The target is a DUF960 domain-containing protein from Eubacteriales: MKKIERYMTRGIQADVPMEIQLFLWELQTGIRKSNKEIDYLQVYDLIIEEGQQKIRHTSEEPEYEKEYVIQVEEPMTAKIYIIEDDYGDKLVETMLLAEEY

The starting binder is an antibody Fv: VH: QVQLVQSGAEVKKPGESLKISCKGSGYSSSNYEIGWVRQKPGKGLEWVGIIMIRMGLARYSPSFQGLVTFSADKSSSTAYLQWSSLQASDTAIYYCARISRVGDGERFSVWGQGTTVTVSS VL: QSVLTQPPSASGTPGQRVTISCSGGSSNIGISGVNWYQQLPATAPKLLIYNNNQRPSGVSDRFSGSKSGTSASLAISGLQSVDEADYFCAAYDSSGKGTLFGGGTKLTVL

In silico complex, binder last:
């Protein structure tokens, strides 16, 4: 399979705690391992519930939805995308805030 | 292999409306972003904006905000650029291009052949 | 004037190495990858270099790119007459301007 390179925007680096960044990358890795082809757009809705981080992971093709609740030091509210691009010799995944789109 | 084919040249008068198209083929599920770039005669490239065909989300250059409208037809993999009232200063070649990302960067990886728009009395 | 500044022209003779500069700022080149586009006469632009120094498949290794601080450079080694074209740098600007293109550099060979 093609090599995957992963990047984050400055907004992710500045505003999203490392624990959350790592968890989202683990989710991305997980869905890619389970499927040979995944949607180029993966959507992560982050919300704070009772002091905990709730994350709703969705995509359209193939259709996917799953929710997670995790304990993190700094819970946050955000909408985050991971966008895949095929560069021929590699795949590139970029994590960005929806507002940075 | 991704290809972008744009609609043919247009000759219009000031005040007329116009809608031009950019049809993609060879798309994979990971490739639904199209950028628009203007090039006036003898001038450089100007970013007009981008549209994510999947969600219909559009972002416009500040210079074009309110002057043009992007739209898309997901079923035909076609993006559209539209003016409600053309001006002579809109005379240019308009390119569409496939967008791909690397971190904060946006690259225009595959370009259409361009649509020449001429606006004159 | 373009926010990304390029010399309007450059020239060289076959076999020479030519560089084309691109100057920007901290909100664009300083934080984002720089791309370079080649536009041959009467044709659409073509991606030449992306993310500062990477070449798409099919682009000759005579083309290379670099970035330092808020400036970028495209180098063309072993100059050939077919390299005669307009060259544009581009970068994303985080201050709300979106993608910026430089004003372009017309390269003349001979």
């Amino acid at each position: 399979m093609k090599k995957i390179e992963r990047y984050m925007t400055r907004g992710i680096q500045a505003d999203v705690p490392m624990e959350i960044q790592l968890f989202l990358w683990e989710l991305q890795t997980g869905i890619r391992k389970s499927n040979k082809e995944i949607d180029y757009l993966q959507v992560y809705d982050l919300i704070i519930e009772e002091g905990q981080q709730k994350i709703r992971h969705t995509s359209e093709e193939p259709e996917y939805e799953k929710e997670y609740v995790i304990q993190v030091e700094e819970p946050m509210t955000a909408k985050i995308y991971i966008i895949e691009d095929d560069y021929g010799d590699k795949l590139v995944e970029t994590m960005l805030l929806a507002e940075e789109y | 292999q991704v290809q972008l084919v744009q609609s043919g040249a247009e000759v219009k008068k000031p005040g007329e409306s116009l809608k031009i198209s950019c049809k993609g083929s060879g798309y994979s599920s990971s490739n639904y972003e199209i950028g628009w770039v203007r090039q006036k005669p003898g001038k450089g490239l100007e970013w007009v904006g981008i549209i994510m065909i999947r969600m219909g989300l559009a972002r416009y250059s500040p210079s074009f905000q309110g002057l043009v409208t992007f739209s898309a037809d997901k079923s035909s993999s076609t993006a559209y650029l539209q003016w409600s009232s053309l001006q002579a200063s809109d005379t240019a070649i308009y390119y569409c291009a496939r967008i791909s990302r690397v971190g904060d960067g946006e690259r225009f990886s595959v370009w259409g052949q361009g649509t020449t728009v001429t606006v004159s009395s | 004037q373009s926010v990304l500044t390029q010399p309007p022209s450059a020239s060289g003779t076959p076999g020479q190495r030519v560089t084309i500069s691109c100057s920007g700022g901290s909100s664009n080149i300083g934080i984002s990858g720089v791309n370079w586009y080649q536009q041959l006469p009467a044709t659409a632009p073509k991606l030449l270099i992306y993310n500062n120094n990477q070449r798409p498949s099919g682009v000759s290794d005579r083309f290379s790119g670099s970035k330092s601080g808020t400036s970028a450079s495209l180098a063309i080694s072993g100059l050939q007459s077919v390299d005669e074209a307009d060259y544009f740098c581009a970068a994303y600007d985080s201050s709300g301007k979106g993608t910026l293109f430089g004003g372009g550099t017309k390269l003349t060979v001979l």

The site spans several target strands and neighbouring loops. It offers acidic groups (Asp39, Glu60, Glu61, Asp85), aromatic rings (Tyr7, Tyr40, Tyr87 and the C-terminal Tyr101) and the basic Arg10. The heavy-chain CDRs make most of the starting contacts.

Binder residues are labelled heavy or light, and numbering runs sequentially along each chain rather than following an antibody scheme. Every structure here is computed, and effects on binding are judged from those models, not measured.

## Design 1

Heavy M55L/V102Q is predicted to bind better than the start and becomes the running best. In CDR-H2, heavy Leu55 keeps methionine's hydrophobic contact with target Leu41. In CDR-H3, heavy Gln102 still meets target Tyr7 and Val92 but gives up Tyr87. Light Ile31 also gains a backbone hydrogen bond to target Arg10. These small shifts do not reveal which mutation helps.

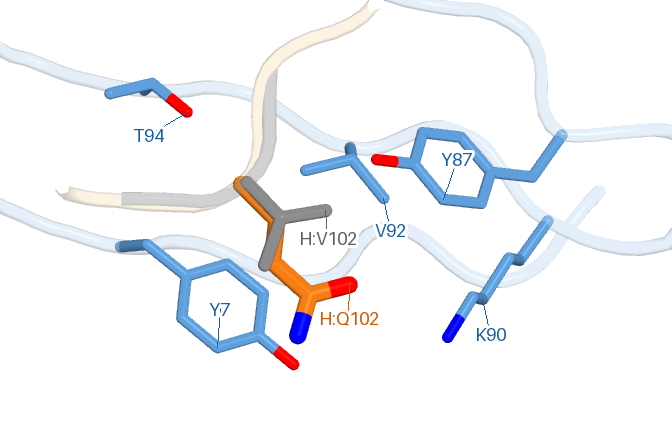
Heavy V102Q, old side chain gray and new orange, with target Tyr7, Tyr87 and Val92 in blue. Here and below, any dashes link polar atoms that lie close in one sampled model; only those that persist from model to model count as bonds in the text.

## Design 2

With heavy S100P/R101P/Q102P, predicted affinity decreases sharply. This CDR-H3 stretch normally hydrogen-bonds to target Asp85 and Tyr87 through the backbone of heavy Arg101, but the variant cannot be placed reliably. Proline lacks an amide hydrogen and restricts the backbone, so three in succession probably distort the loop.

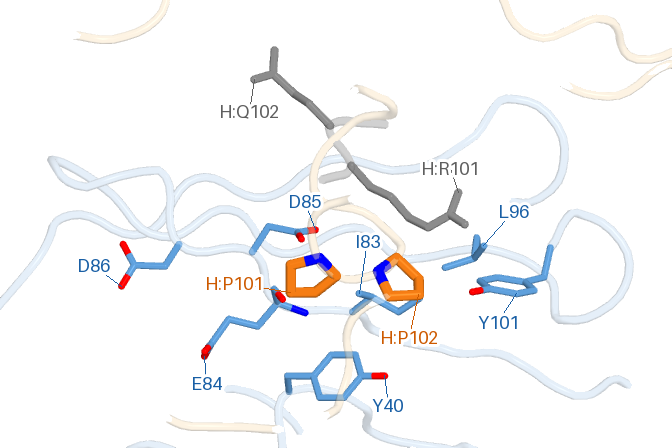
Heavy R101P/Q102P overlaid on the earlier pose, with target Ile83, Asp85 and Tyr101.

## Design 3

Heavy Y32R/R54K comes out ahead in the prediction and is carried forward. In CDR-H1, heavy Arg32 lies against target Tyr40 as the tyrosine did, and adds a salt bridge to target Glu84 and a hydrogen bond to its backbone. Heavy Lys54 preserves the salt bridges to target Asp39, Glu60 and Glu61. The new charge pair is a plausible source of the gain, though neither mutation is tested alone.

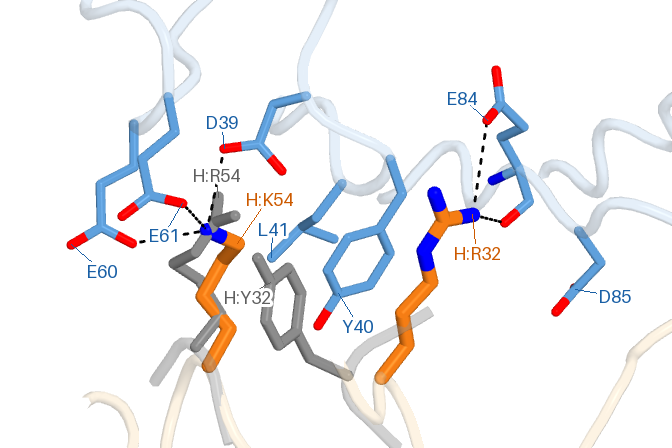
Heavy Y32R/R54K with target Asp39, Tyr40, Glu60, Glu61 and Glu84.

## Design 4

Heavy S100N with light Y50W is predicted to bind worse than the running best. Heavy Asn100 trades packing against target Asp85 for a hydrogen bond, while light Trp50, a framework residue, stays against target Tyr87. The contacts do not explain the loss: a new hydrogen bond is no guarantee of improvement.

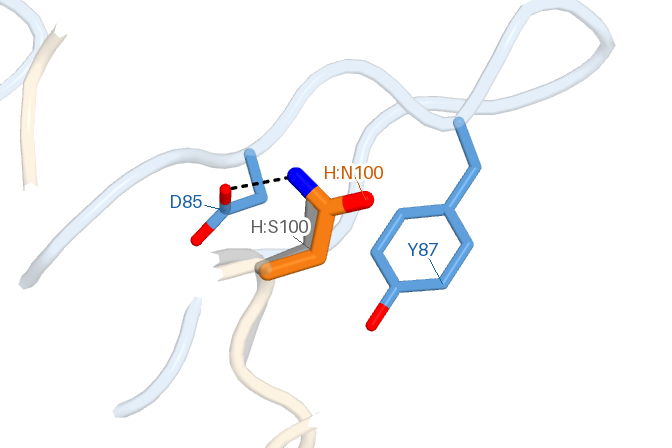
Heavy S100N with target Asp85 and Tyr87.

## Design 5

Heavy R59I/G103L/D104F is predicted to be severely damaging. Beforehand, heavy Arg59 in CDR-H2 rests on target Tyr101, the heavy Gly103 backbone hydrogen-bonds to target Thr94, and heavy Asp104 bonds to the target Arg10 backbone. Afterwards, no dependable binding mode emerges. Bulky hydrophobic groups may be a poor match for these close, largely polar contacts.

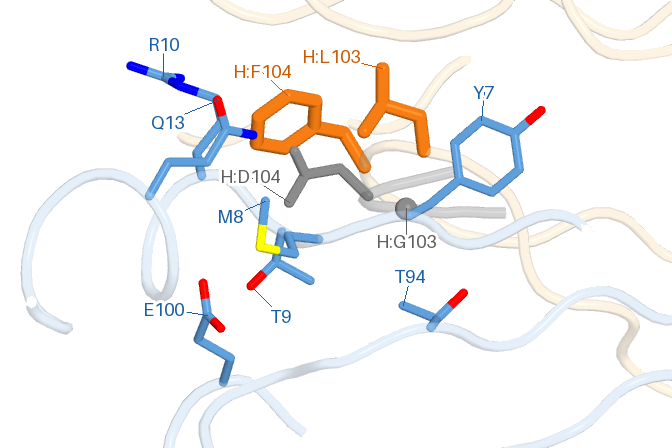
Heavy G103L/D104F overlaid on the earlier pose, with target Thr9, Arg10 and Thr94.

## Design 6

Predicted affinity increases with heavy R107N and light G33A, and both join the running best. In CDR-H3, heavy Asn107 hydrogen-bonds to target Tyr87, where arginine only leaned against it, and heavy Asp104 gains a salt bridge to target Arg10. Light Ala33 in CDR-L1, like the glycine, makes no consistent contact. The shorter heavy side chain may help its loop settle, but an indirect light-chain effect remains possible.

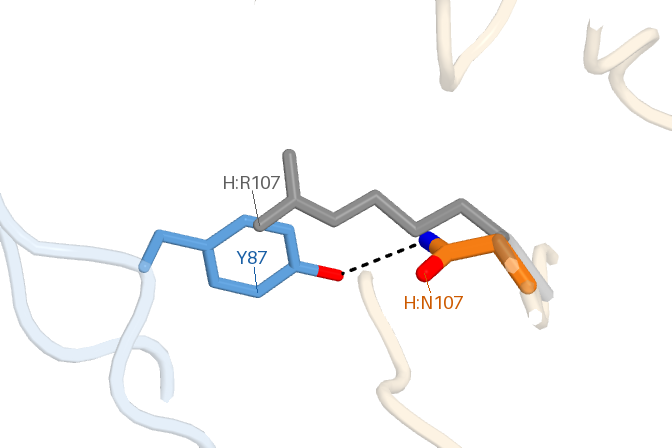
Heavy R107N with target Tyr87.

## Design 7

Heavy S100M/R101A is much less likely to bind, by the model. In the running best, heavy Ser100 sits against target Asp85 and Tyr87, and heavy Arg101 against target Ile83 and Tyr101. The variant's placement is uncertain. Alanine cannot supply arginine's long packing surface, a possible cause, although this pair alone cannot separate the mutations.

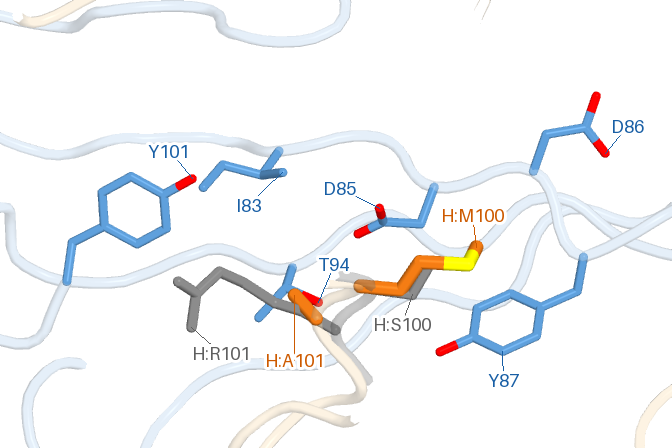
Heavy S100M/R101A with target Ile83, Asp85, Tyr87 and Tyr101.

## Design 8

Heavy S30N/G103P falls far behind in the prediction. Heavy residue 30 remains at the fringe of the site. Heavy Pro103 touches target Tyr7 but loses glycine's backbone hydrogen bond to target Thr94, and its neighbours lose their packing against target Tyr7, Val92 and Thr9. Proline probably reshapes the tip of CDR-H3.

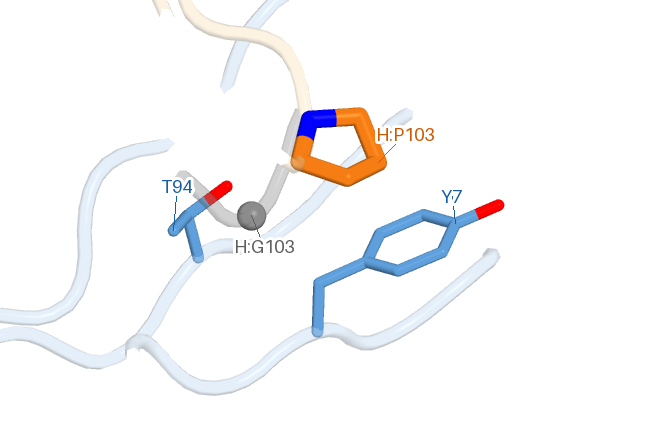
Heavy G103P with target Tyr7 and Thr94.

## Design 9

Pairing heavy R59W with light S57T greatly decreases predicted affinity. Heavy Arg59 had both packed against target Tyr101 and hydrogen-bonded to its backbone, whereas light Ser57 in CDR-L2 had no stable contact. The new complex is too uncertain to read. A flexible cation plausibly suits the target's C-terminus better than a rigid indole.

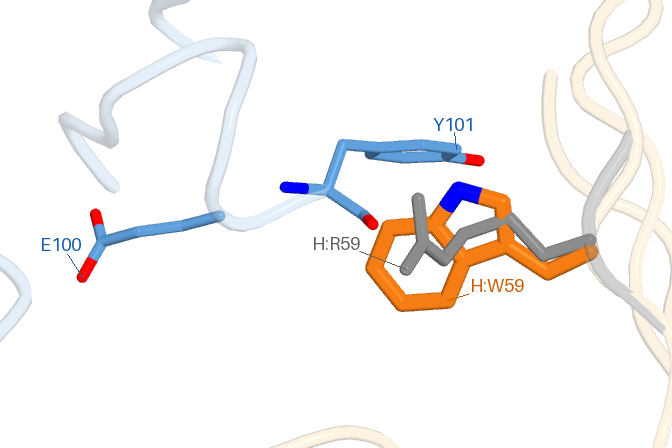
Heavy R59W overlaid on the earlier pose, with target Glu100 and Tyr101.

## Design 10

Heavy N31L/S100R is predicted to bind far worse. The heavy Asn31 backbone had hydrogen-bonded to target Tyr40, and heavy Ser100 had touched target Asp85 and Tyr87. Arginine beside an aspartate looks attractive, yet the model finds no convincing arrangement. Its charged end may not fit there, or leucine may disturb CDR-H1.

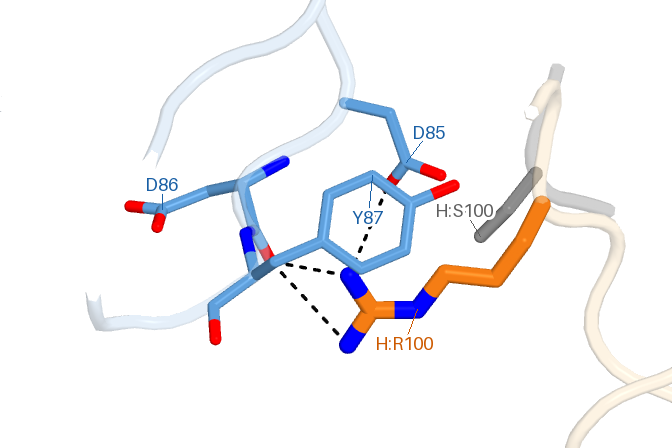
Heavy S100R with target Asp85, Asp86 and Tyr87.

## Design 11

By the model, heavy K54I/R59Y makes binding far less likely. Isoleucine cannot replace the salt bridges from heavy Lys54 to target Asp39, Glu60 and Glu61, and tyrosine removes the cation beside target Tyr101. No trustworthy pose results, probably because CDR-H2 loses two positive charges facing an acidic surface.

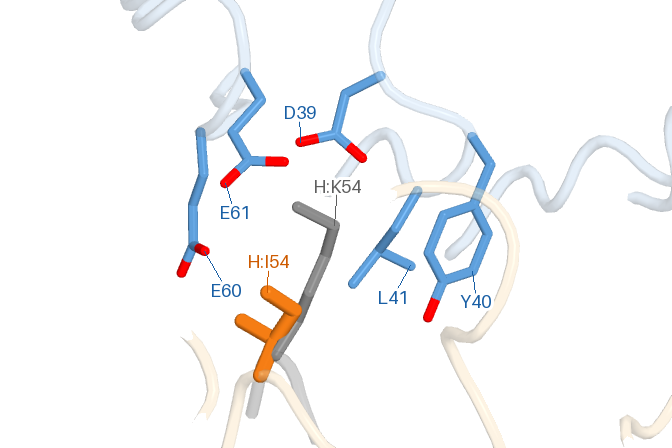
Heavy K54I overlaid on the earlier pose, with target Asp39, Glu60 and Glu61.

## Design 12

Heavy K54Y/R101Y is predicted to be highly damaging. Heavy Tyr101 retains arginine's packing and backbone bonds. Heavy Tyr54 hydrogen-bonds to target Asp39 and the Glu60 backbone, but lysine's salt bridges disappear. This suggests that neutral hydrogen bonds substitute poorly for charge in the acidic cluster, though either mutation could contribute.

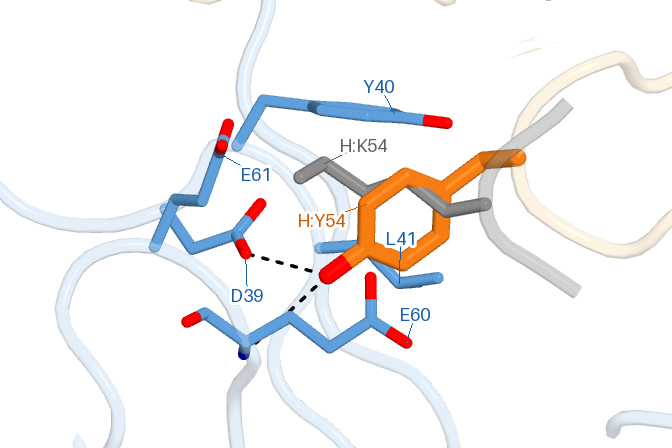
Heavy K54Y with target Asp39, Tyr40, Leu41, Glu60 and Glu61.

## Design 13

Predicted affinity decreases with heavy R32M and light Y50F. Heavy Met32 only grazes target Tyr40 and loses arginine's bonds to target Glu84. Light Phe50 maintains the contact with target Tyr87, so the missing charge pair is the likelier explanation.

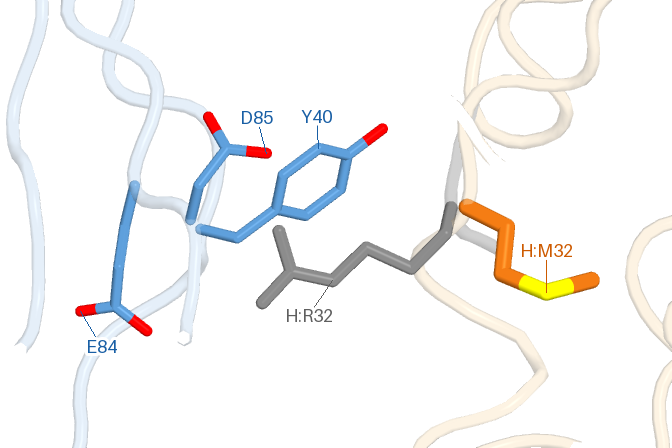
Heavy R32M with target Tyr40, Glu84 and Asp85.

## Design 14

Heavy G103T/D104K comes out far behind in the prediction. Heavy Thr103 loses the backbone bond to target Thr94. Heavy Lys104 finds no lasting partner, whereas aspartate engaged target Thr9 and Arg10. Reversing the charge might relieve repulsion from nearby target Glu100, but it sacrifices the salt bridge to target Arg10, and branched threonine may also strain the loop.

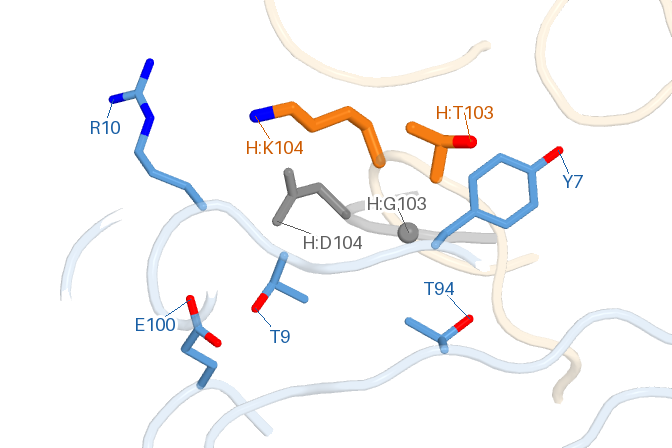
Heavy G103T/D104K with target Thr9, Arg10, Thr94 and Glu100.

## Design 15

Heavy S28R/R32M/L55I is less likely to bind, by the model. Heavy Met32 again releases target Glu84, although heavy Arg28, at a previously unengaged position, now forms a salt bridge to it. Heavy Ile55 keeps target Leu41 but loses Tyr81, and heavy Asn107 loses its bond to target Tyr87. The relocated salt bridge apparently cannot offset these losses.

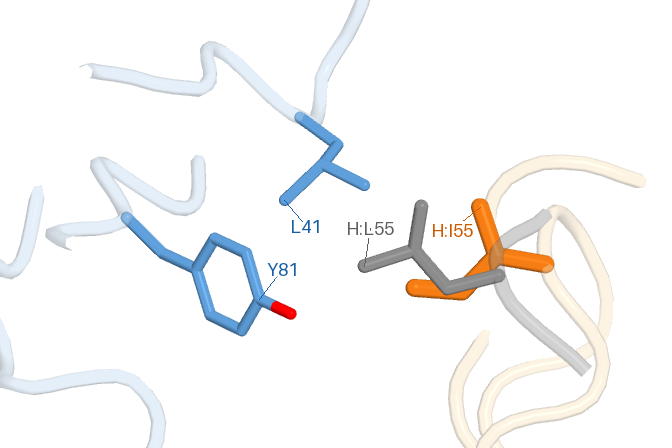
Heavy L55I with target Leu41 and Tyr81.

## Design 16

Heavy S29A/S100M/G105N is predicted to be advantageous and becomes the running best. Heavy Met100 keeps serine's contacts with target Asp85 and Tyr87 and extends to Asp86, perhaps because its flexible, uncharged chain can follow the surface. Heavy positions 29 and 105 make no persistent contact before or after, but could influence loop shape. Since S100M is accommodated here, R101A becomes the stronger suspect in design 7.

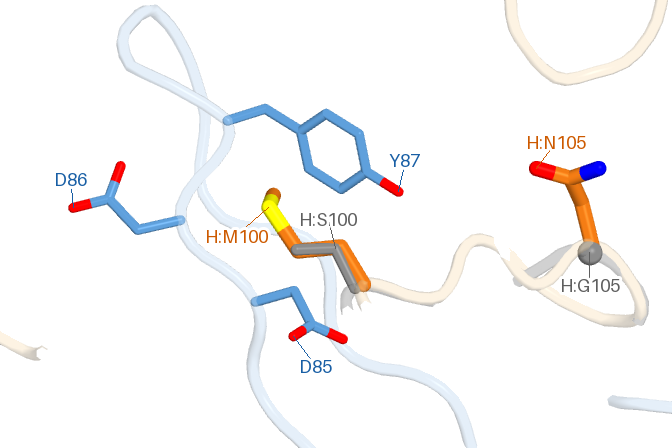
Heavy S100M/G105N with target Asp85, Asp86 and Tyr87.

## Design 17

Heavy I51T/G103W with light S57A is predicted to bind much worse. Heavy residue 51 and light residue 57 only skim the target in either form. Heavy Trp103 meets target Tyr7 and hydrogen-bonds to the target Met8 backbone, yet the bond to target Thr94 is gone. The new contacts seem not to repay the loss of glycine's close fit.

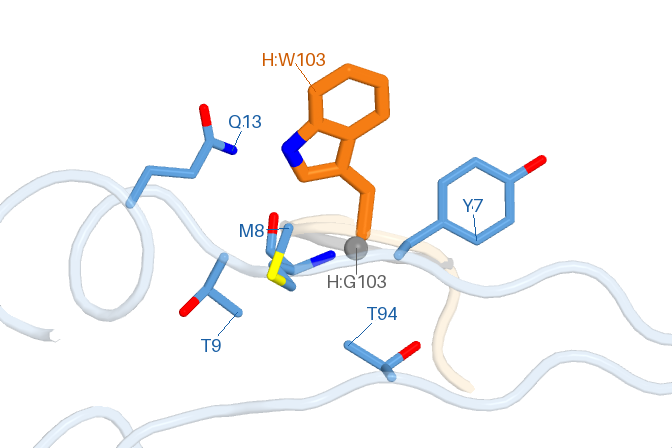
Heavy G103W with target Tyr7, Met8 and Thr94.

## Design 18

With heavy R32L/M100E and light S32P, predicted affinity decreases steeply. Heavy Leu32 loses the bonds to target Glu84. Heavy Glu100 keeps target Tyr87 but leaves Asp85 and Asp86, as expected from repulsion between like charges. Light Pro32 drops a faint contact with target Arg10, and light Ile31 loses its backbone bond there. All three mutations may contribute.

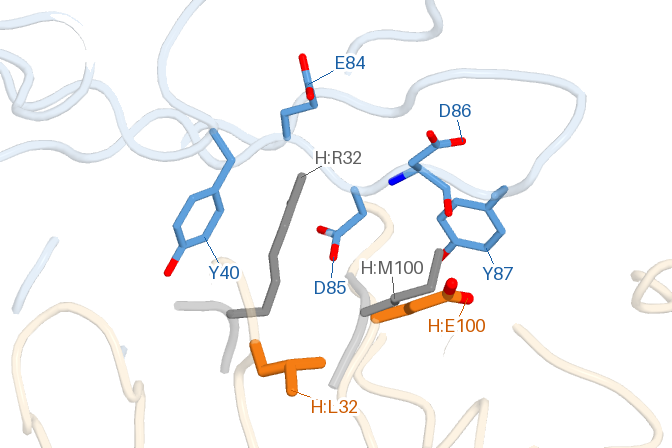
Heavy R32L/M100E with target Tyr40, Glu84, Asp85, Asp86 and Tyr87.

## What the target wants

Design 16 is the overall best, and is predicted to bind far better than the start. It carries heavy S29A/Y32R/R54K/M55L/S100M/V102Q/G105N/R107N and light G33A.

Its sequence is: VH: QVQLVQSGAEVKKPGESLKISCKGSGYSASNREIGWVRQKPGKGLEWVGIIMIKLGLARYSPSFQGLVTFSADKSSSTAYLQWSSLQASDTAIYYCARIMRQGDNENFSVWGQGTTVTVSS VL: QSVLTQPPSASGTPGQRVTISCSGGSSNIGISAVNWYQQLPATAPKLLIYNNNQRPSGVSDRFSGSKSGTSASLAISGLQSVDEADYFCAAYDSSGKGTLFGGGTKLTVL

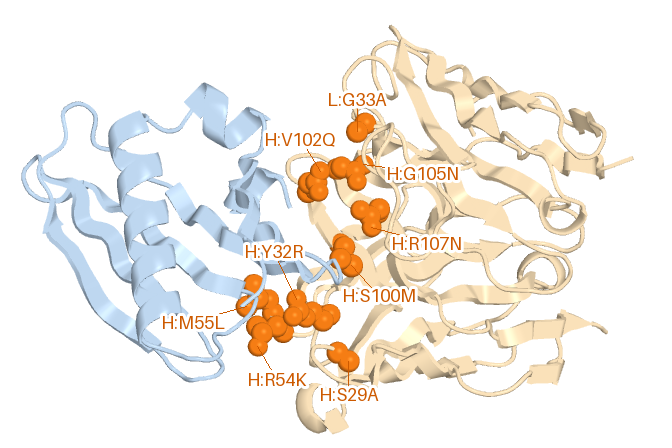
The final complex, target pale blue and binder pale orange, with side chains that differ from the start as orange spheres.

The predictions favor positive charge at particular places: heavy Arg32 against target Glu84, heavy Lys54 among target Asp39, Glu60 and Glu61, and heavy Arg59 at target Tyr101. Beside these, heavy Leu55 supplies hydrophobic packing against target Leu41 and Tyr81.

In CDR-H3, they favor flexible, neutral heavy Met100 along target Asp85 to Tyr87, long heavy Arg101 over target Ile83 and Tyr101, and heavy Gln102 against target Tyr7 and Val92. Heavy position 103 appears to need glycine, since no replacement is seen to keep the bond to target Thr94. Acidic heavy Asp104 pairs with target Arg10, while small, polar heavy Asn107 and aromatic light Tyr50 hold target Tyr87.

The predictions disfavor neutralizing those positive charges, putting proline in CDR-H3, adding a side chain at heavy 103, placing either charge at heavy 100, and removing the acid at heavy 104. Because every design changes several residues together, each of these preferences remains an inference.